# Side-chain swaps in a nanobody modelled against a Sphingomonas DUF6894 family protein

The target is a DUF6894 family protein from an unclassified Sphingomonas, or possibly one domain of it.

Target sequence: MPNYVFRVRTPDNVSHRVQRDELPDLDAAMARAQRFARTLVRNPARRGNREIGGTVDVEIADRAIARLLLSEVAHQIS

Starting nanobody (VHH), numbered sequentially along the chain: EVQLVESGGGVVQPGGSLRLSCVASRINIINHLMAWYRQTPGNQRDWLATIDIQGSTNYADSVKGRFTVSRDNAKNTVYLQMNSLRPEDTALYYCRDALFDYWGQGTLVTVSS

Backbone model:
């Protein structure tokens, strides 16, 4: 199973949080990223910055393949 | 809400070419993993091609060398260039935003002599 990296970045790109998961495919990785992003949108303190900004990047083999904007997620669930 | 609208389908002879378009709204595709699928009656949707935010592409073996996925971020549009079309390429073609798991309505491609 591929290793995916989920990089949570603040809008100023100063703070990063990284989580690694072995997941069966891209669909699973995208679903995981959505869950991280929704949690961060609901809980401003967990973002490390109280602004609704920043990203969750999905990475494989040290490259970002998708970038989930927290602002987009906030609009999706509001 | 996110909307994906495919277009460019039609009837073409074997050996012909078509270019499909997928216009996205309410998302900026520059940050999204975008993909093309197709479906024939009574079958599951088959993955064809993926383009990531770095512009790297991947293809199913059945279309490699004949189909090319690309995008124009300024137009928020993903393309599928289909060359050397065969009767077995006849299908309903879907654009997908894999990040949000959203699908377009599909555009029909018919390859017949």
């Amino acid at each position: 199973m591929p290793n995916y990296v989920f990089r949570v970045r603040t809008p100023d790109n100063v703070s990063h949080r990284v989580q690694r998961d072995e997941l069966p495919d891209l669909d699973a990785a995208m679903a995981r990223a959505q869950r991280f992003a929704r949690t961060l949108v609901r809980n401003p303190a967990r973002r490390g910055n109280r602004e609704i900004g920043g990203t969750v990047d999905v990475e494989i083999a040290d490259r970002a393949i998708a970038r989930l904007l927290l602002s987009e997620v906030a609009h999706q669930i509001s | 809400e996110v909307q994906l609208v495919e277009s460019g389908g039609g009837v073409v002879q074997p050996g012909g070419s078509l270019r499909l378009s997928c216009v996205a709204s309410r998302i900026n595709i520059i940050n999204h993993l975008m993909a093309w699928y197709r479906q024939t009656p009574g079958n599951q949707r088959d993955w064809l091609a993926t383009i990531d935010i770095q512009g790297s592409t991947n293809y199913a073996d059945s279309v490699k060398g004949r189909f090319t996925v690309s995008r124009d971020n300024a137009k928020n549009t993903v393309y599928l260039q289909m060359n050397s079309l065969r009767p077995e390429d006849t299908a309903l073609y879907y654009c997908r935003d894999a990040l949000f798991d959203y699908w377009g309505q599909g555009t029909l491609v018919t390859v017949s002599s």

All structures and binding outcomes described here are computed predictions, and none comes from an experiment.

## Variant 1: S56N

The binder is altered by S56N, and its predicted grip on the target stays about as it was. Binder Ser56, in CDR2, only grazes Arg63 on a target strand, and the slightly longer asparagine does the same. Exchanging one small, neutral, polar side chain for another appears to matter little at so marginal a contact. The starting design remains the parent sequence, meaning the best design so far and the basis for the next variant.

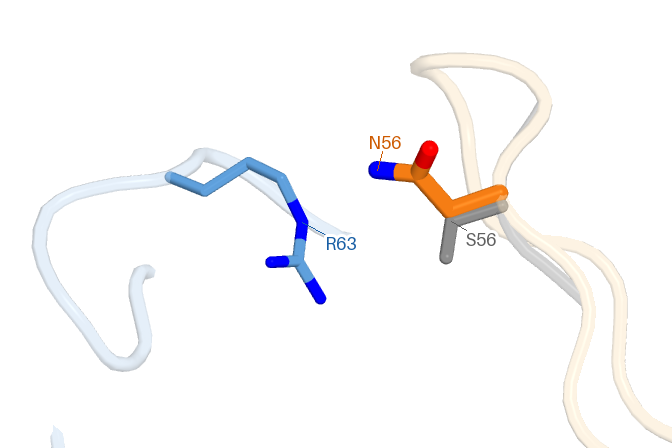
Close-up of S56N beside target Arg63, with the old side chain in gray, the new one in orange and target residues in blue. The close-ups each come from a single predicted structure, whose polar contacts are dashed; only those that persist from model to model count as bonds in the text.

## Variant 2: S56N/A98M

For S56N/A98M, the predicted outcome is a large gain of affinity. In CDR3, binder Ala98 makes only glancing contact with target Met30, whereas Met98 rests against Leu26 in the same helical region. Binder Leu33 gains contact with target Met30, and binder Asn56 now settles against target Arg63. Hydrogen bonds to target Glu72 from the binder's Asn28 backbone and from its His32 are lost.

Because S56N alone makes little difference, the gain most likely comes from A98M, at least with Asn56 present. A long, flexible, nonpolar side chain plausibly covers a hydrophobic patch that alanine is too short to fill. Both swaps are carried forward in the new parent sequence.

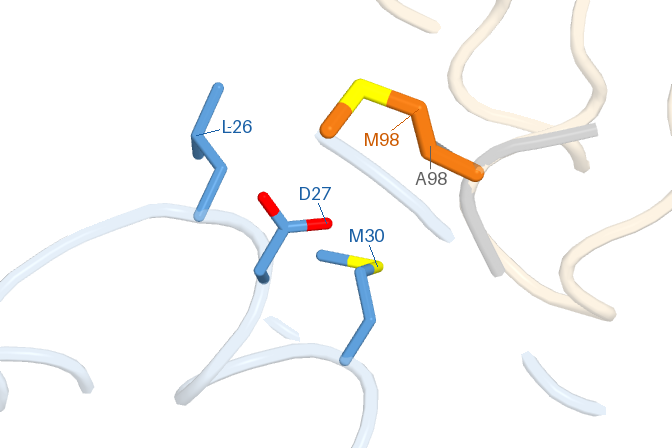
Close-up of A98M with target Leu26, Asp27 and Met30.

## Variant 3: I30K

Grafting I30K onto the parent sequence improves its predicted grip on the target. Binder position 30 lies in CDR1, and neither isoleucine nor lysine keeps up any contact with the target there. Nearby, binder His32 recovers its hydrogen bond to target Glu72. The effect is presumably indirect: lysine may suit an exposed position better, or shift the loop in a way that helps His32. The swap is kept, so the parent sequence now carries I30K/S56N/A98M.

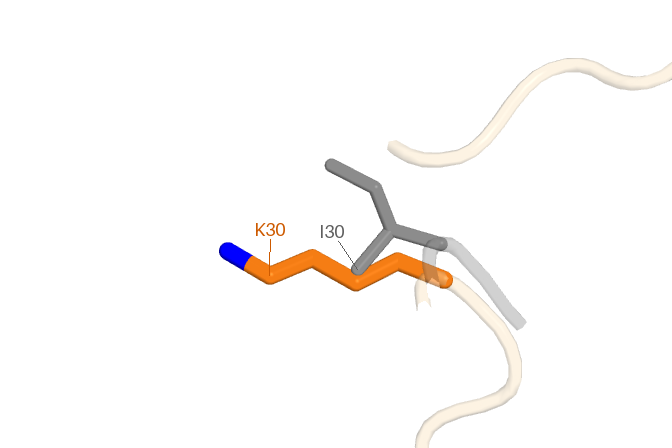
Close-up of I30K, with no target residue near enough to be drawn.

## Variant 4: N31P/R96L

The binder bearing N31P/R96L is predicted to engage the target far less tightly than the parent sequence does. In the parent, CDR1 residue Asn31 lies against target Arg67, and their backbones share a hydrogen bond. CDR3 residue Arg96 forms a salt bridge with target Asp27.

The variant has no reliably placed complex, so its contacts cannot be read. Proline lacks a backbone NH and constrains the loop, while leucine cannot pair with a carboxylate. Either could be responsible, and neither swap is kept.

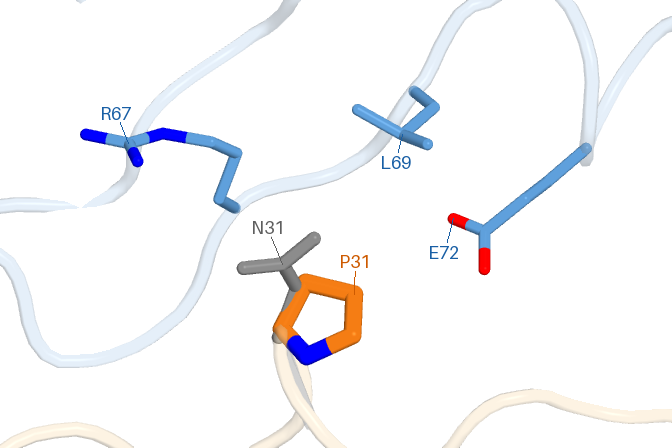
Close-up of N31P, laid onto the parent's pose, with target Arg67, Leu69 and Glu72.

## Variant 5: N56E/M98Q

With N56E/M98Q, the prediction is that the nanobody binds much worse. Binder Glu56 leans on target Arg63 as asparagine does, without forming a salt bridge. Binder Gln98 gives up methionine's contact with target Leu26 and hydrogen-bonds to target Asp27 instead.

Glutamine is close to methionine in length but polar, so the loss fits the idea that position 98 serves to cover nonpolar surface. The new charge at position 56 may also contribute, and the two effects cannot be separated. The parent sequence is retained.

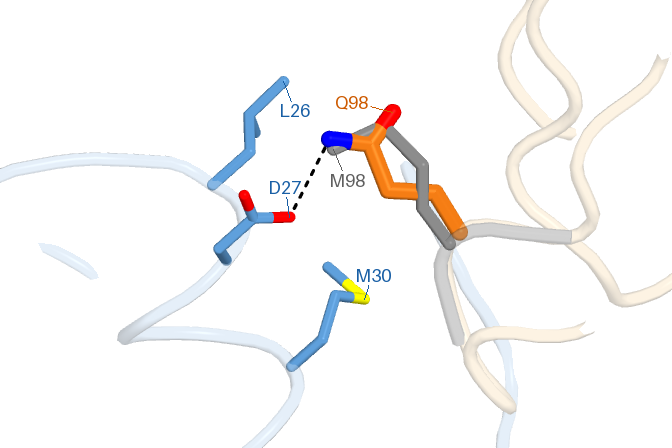
Close-up of M98Q with target Leu26, Asp27 and Met30.

## Variant 6: Q54E/N56Y

Altering the binder by Q54E/N56Y leaves its modelled grip about the same. Both CDR2 positions touch target Arg63 before and after the swaps. Binder Gln54 also hydrogen-bonds to the backbone of target Ala64, a bond that Glu54 lacks, probably because a carboxylate cannot donate as an amide does.

Tyrosine offers the arginine a broader surface, which might offset that loss, or both swaps may simply be minor. Neither is carried forward.

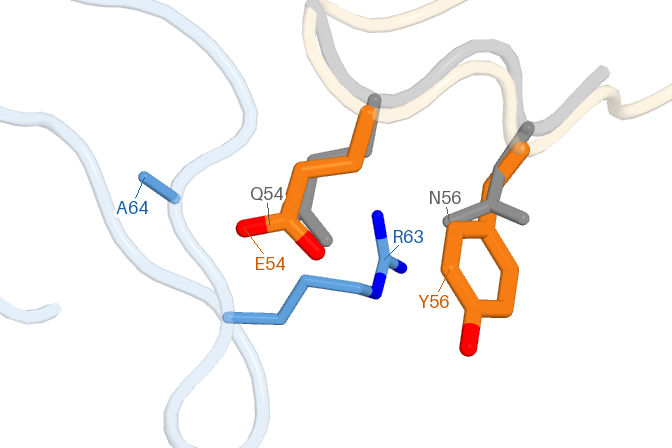
Close-up of Q54E/N56Y with target Arg63 and Ala64.

## Variant 7: L99I

The predicted outcome for L99I is a loss of affinity. Binder Leu99, in CDR3, sits between helix and strand on the target, touching Met30, Ala66 and Leu68, while its backbone hydrogen-bonds to Gln34. Ile99 keeps all of these. Binder Phe100 even gains contact with target Val73, and binder Tyr102 a hydrogen bond to target Gln76.

The contacts therefore do not explain the result. One possibility is that isoleucine, which branches next to the backbone, fits the site or the loop less comfortably. Leu99 stays.

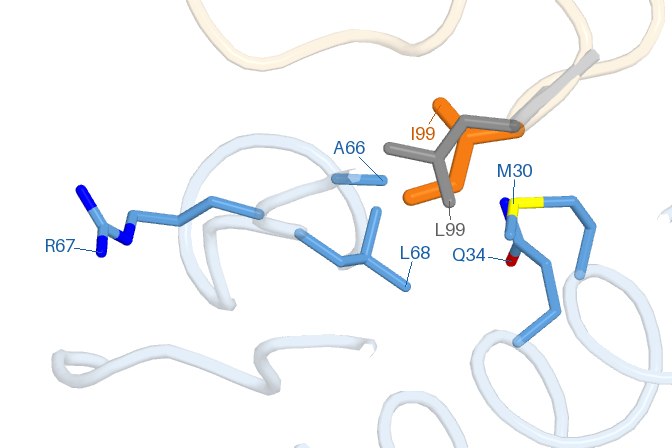
Close-up of L99I with target Met30, Gln34, Ala66, Arg67 and Leu68.

## Variant 8: L33S

Introducing L33S into the parent sequence greatly loosens its predicted grip. Binder Leu33, in CDR1, rests on target Leu26 and Met30, the patch that binder Met98 and Leu99 also help to cover. With serine, the modelling finds no dependable binding arrangement. A short polar side chain probably leaves a gap in this hydrophobic cluster, and the swap is dropped.

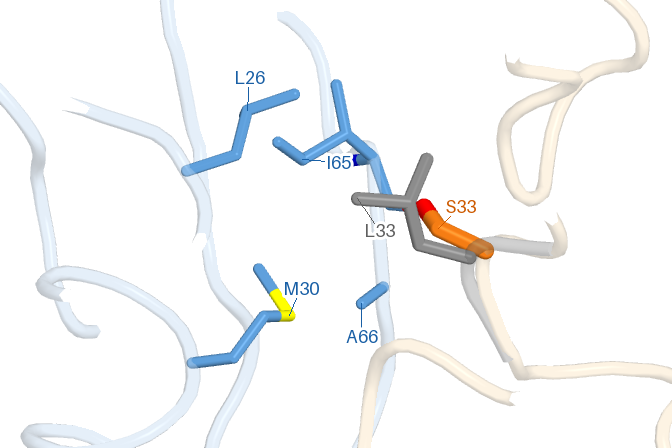
Close-up of L33S, laid onto the parent's pose, with target Leu26, Met30, Ile65 and Ala66.

## Variant 9: N31S/N56R

The binder bearing N31S/N56R is expected to engage the target less tightly than the parent sequence. Binder Ser31 preserves asparagine's contact and backbone pairing with target Arg67, and adds a hydrogen bond to that residue's backbone. Binder Arg56 still touches target Arg63, but brings a positive charge close to another.

Repulsion between the arginines is a plausible cause, although neither swap is tested alone. The parent sequence is unchanged.

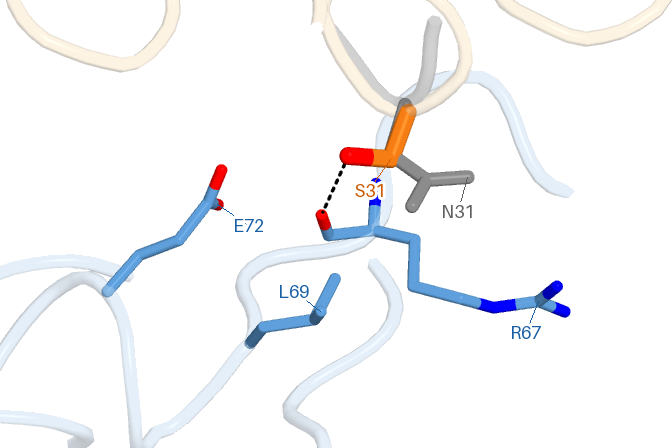
Close-up of N31S with target Arg67, Leu69 and Glu72.

## Variant 10: D52L

With D52L, the nanobody is predicted to bind far worse. Binder Asp52, in CDR2, lies against target Ile65. It also forms a salt bridge with target Arg63 in the starting design, though not in the current parent. The leucine variant yields no trustworthy model of the complex.

A nonpolar neighbor such as Ile65 is evidently not enough to make leucine suitable. Aspartate may complement the nearby positive charge, or help shape the loop so that binder Ile53 can pair its backbone with target Ile65. Asp52 is retained.

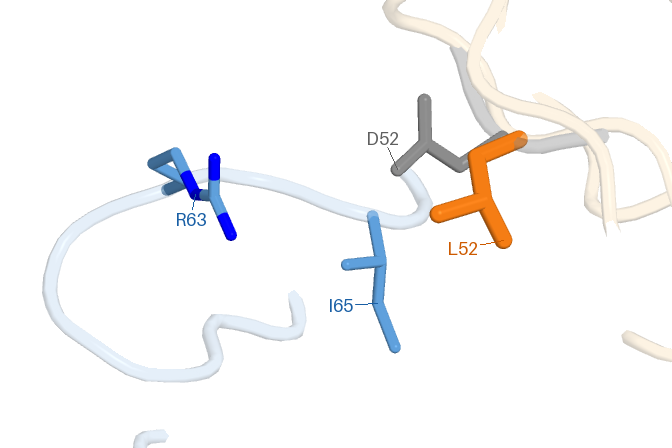
Close-up of D52L with target Arg63 and Ile65.

## Variant 11: F100M

When the binder is altered by F100M, its computed grip is essentially unchanged. Binder Phe100, in CDR3, touches target Leu68 on the strand and Glu72 and Gln76 on a helix. Met100 keeps only the contact with Glu72. That this costs so little suggests the aromatic ring is not essential, and that a flexible nonpolar side chain can stand in. With no gain, the parent sequence keeps Phe100.

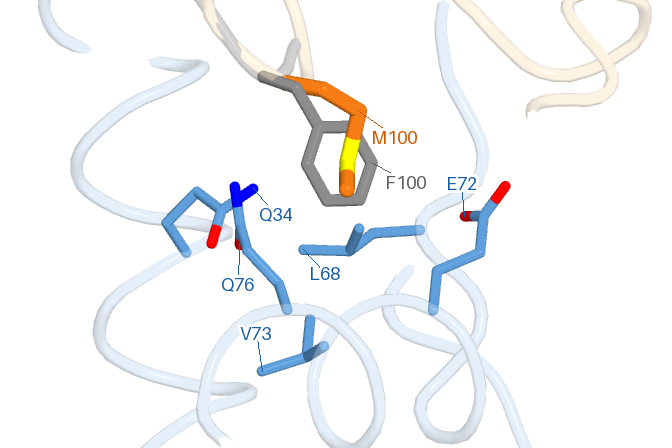
Close-up of F100M with target Gln34, Leu68, Glu72, Val73 and Gln76.

## Variant 12: L99R

For L99R, the predicted outcome is a large loss of affinity. The swap puts a long, charged side chain where binder Leu99 nestles among target Met30, Ala66 and Leu68, and no bound arrangement emerges with any certainty. Arginine is probably too large for the site, and its charge would be costly to bury among nonpolar residues. The swap is discarded.

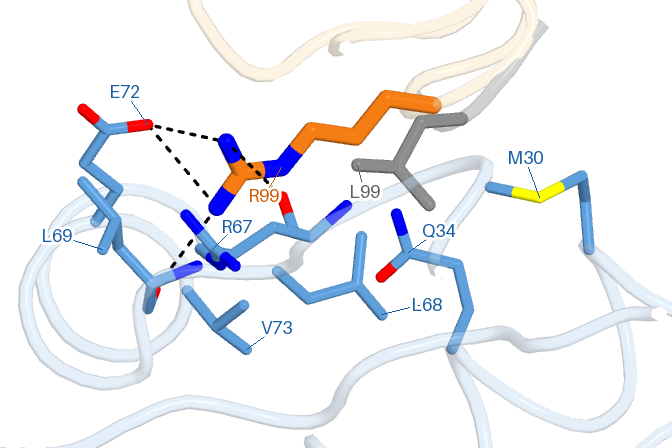
Close-up of L99R with target Met30, Gln34, Arg67, Leu68, Leu69, Glu72 and Val73.

## Variant 13: D52I/R96K

Grafting D52I/R96K onto the parent sequence sharply weakens its predicted hold on the target. The swaps replace binder Asp52, beside target Ile65, and binder Arg96, the salt-bridge partner of target Asp27. The resulting complex is too uncertain for new contacts to be assigned.

Isoleucine may be unsuitable for the same reason as leucine at position 52. Lysine keeps the charge at position 96 but has a different reach and hydrogen-bonding geometry, and its share of the loss is unknown. Neither swap is kept.

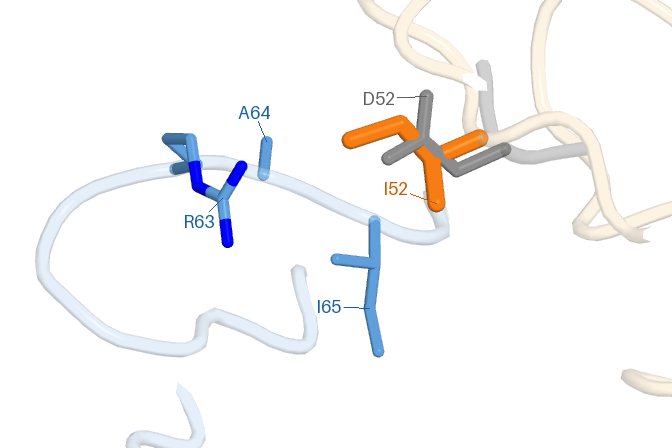
Close-up of D52I with target Arg63, Ala64 and Ile65.

## Variant 14: L99N

The binder bearing L99N is predicted to engage the target about as tightly as the parent sequence. Binder Asn99 keeps leucine's contacts with target Met30 and Leu68 and the backbone hydrogen bond to target Gln34. It loses target Ala66 but hydrogen-bonds to the backbone of target Arg67. Elsewhere, binder Ile53 reaches target Arg67, binder Met98 reaches target Asp27, and binder Phe100 trades target Leu68 for Val73.

Asparagine branches at the same carbon as leucine, unlike isoleucine, and is much shorter than arginine. Shape may thus matter more here than hydrophobicity, provided a polar group finds a partner. The parent sequence keeps Leu99.

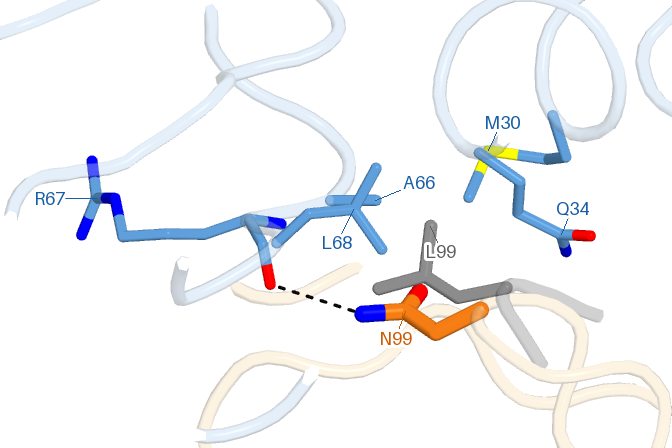
Close-up of L99N with target Met30, Gln34, Ala66, Arg67 and Leu68.

## Variant 15: F100W

With F100W, predicted binding is worse. Binder Trp100 retains phenylalanine's contacts with target Leu68 and Gln76, adds Gln34 and Val73, and leaves Glu72. Binder His32 loses its hydrogen bond to target Glu72, and binder Leu99 no longer touches target Ala66. The bulkier ring seems to make room for itself at the expense of neighboring interactions, a cost the slimmer methionine avoids. Phe100 stays.

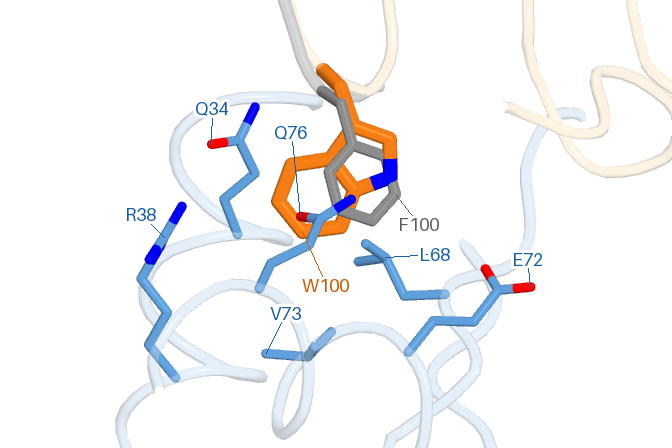
Close-up of F100W with target Gln34, Arg38, Leu68, Glu72, Val73 and Gln76.

## Variant 16: N56D

The binder is altered by N56D, and its predicted grip is loosened. Where binder Asn56 simply rests against target Arg63, Asp56 forms a salt bridge with it. Binder Ile53 also gains contact with target Arg67, and binder Tyr102 a hydrogen bond to target Gln76.

These additions do not account for the loss. The salt bridge may fail to repay the cost of stripping water from its charges, or Asp56 may sit unfavorably near binder Asp52. The swap is not adopted.

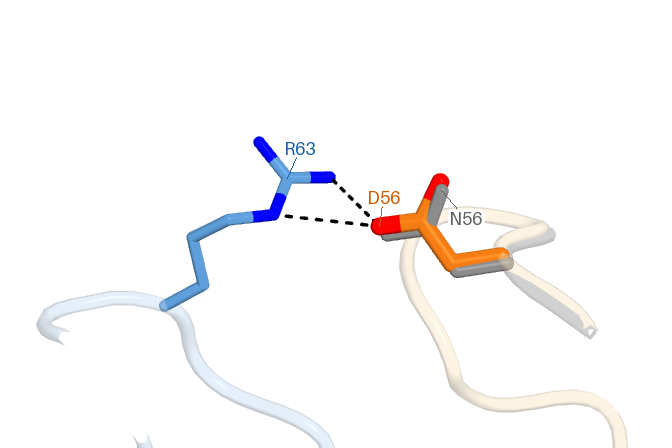
Close-up of N56D with target Arg63.

## The best design overall

The best design is variant 3, which carries I30K/S56N/A98M. It is predicted to bind far better than the starting nanobody, and its interface is modelled with confidence.

Final sequence: EVQLVESGGGVVQPGGSLRLSCVASRINIKNHLMAWYRQTPGNQRDWLATIDIQGNTNYADSVKGRFTVSRDNAKNTVYLQMNSLRPEDTALYYCRDMLFDYWGQGTLVTVSS

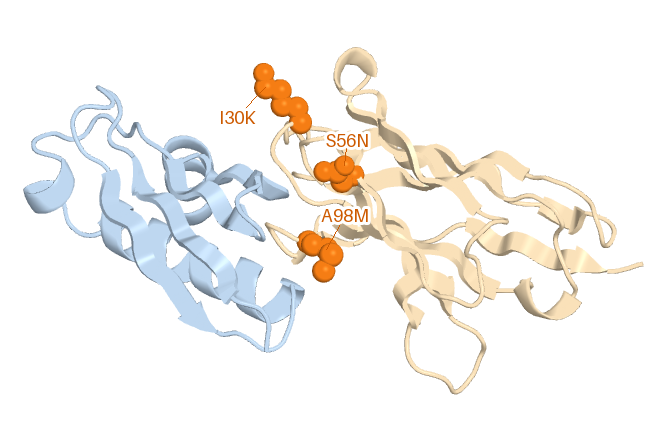
The whole final complex, with the target in pale blue, the binder in pale orange and the side chains that differ from the start as orange spheres.

## What the target wants from a binder

The predictions favor nonpolar cover for target Leu26 and Met30, supplied by binder Leu33 and Met98. Serine at position 33 is strongly disfavored, and methionine outperforms alanine at 98. Binder position 99 suits leucine or the similarly shaped asparagine, but not isoleucine or arginine. Position 100 accepts phenylalanine or methionine, while tryptophan appears too bulky.

Along the target's strand, the modelled interface rests on backbone hydrogen bonds from binder Asn31 to target Arg67 and from binder Ile53 to target Ile65. Binder Asp52 is best kept rather than made hydrophobic. Binder Arg96, paired with target Asp27, is also prudent to keep, and proline at binder position 31 to avoid, although both positions change only in double swaps. Away from the target, binder position 30 favors lysine over isoleucine, perhaps by supporting the bond from binder His32 to target Glu72.

Beside target Arg63, the predictions favor a neutral residue at binder position 56. Every variant with a charge there loses predicted affinity, though only aspartate is tested alone, and it does so despite forming a salt bridge.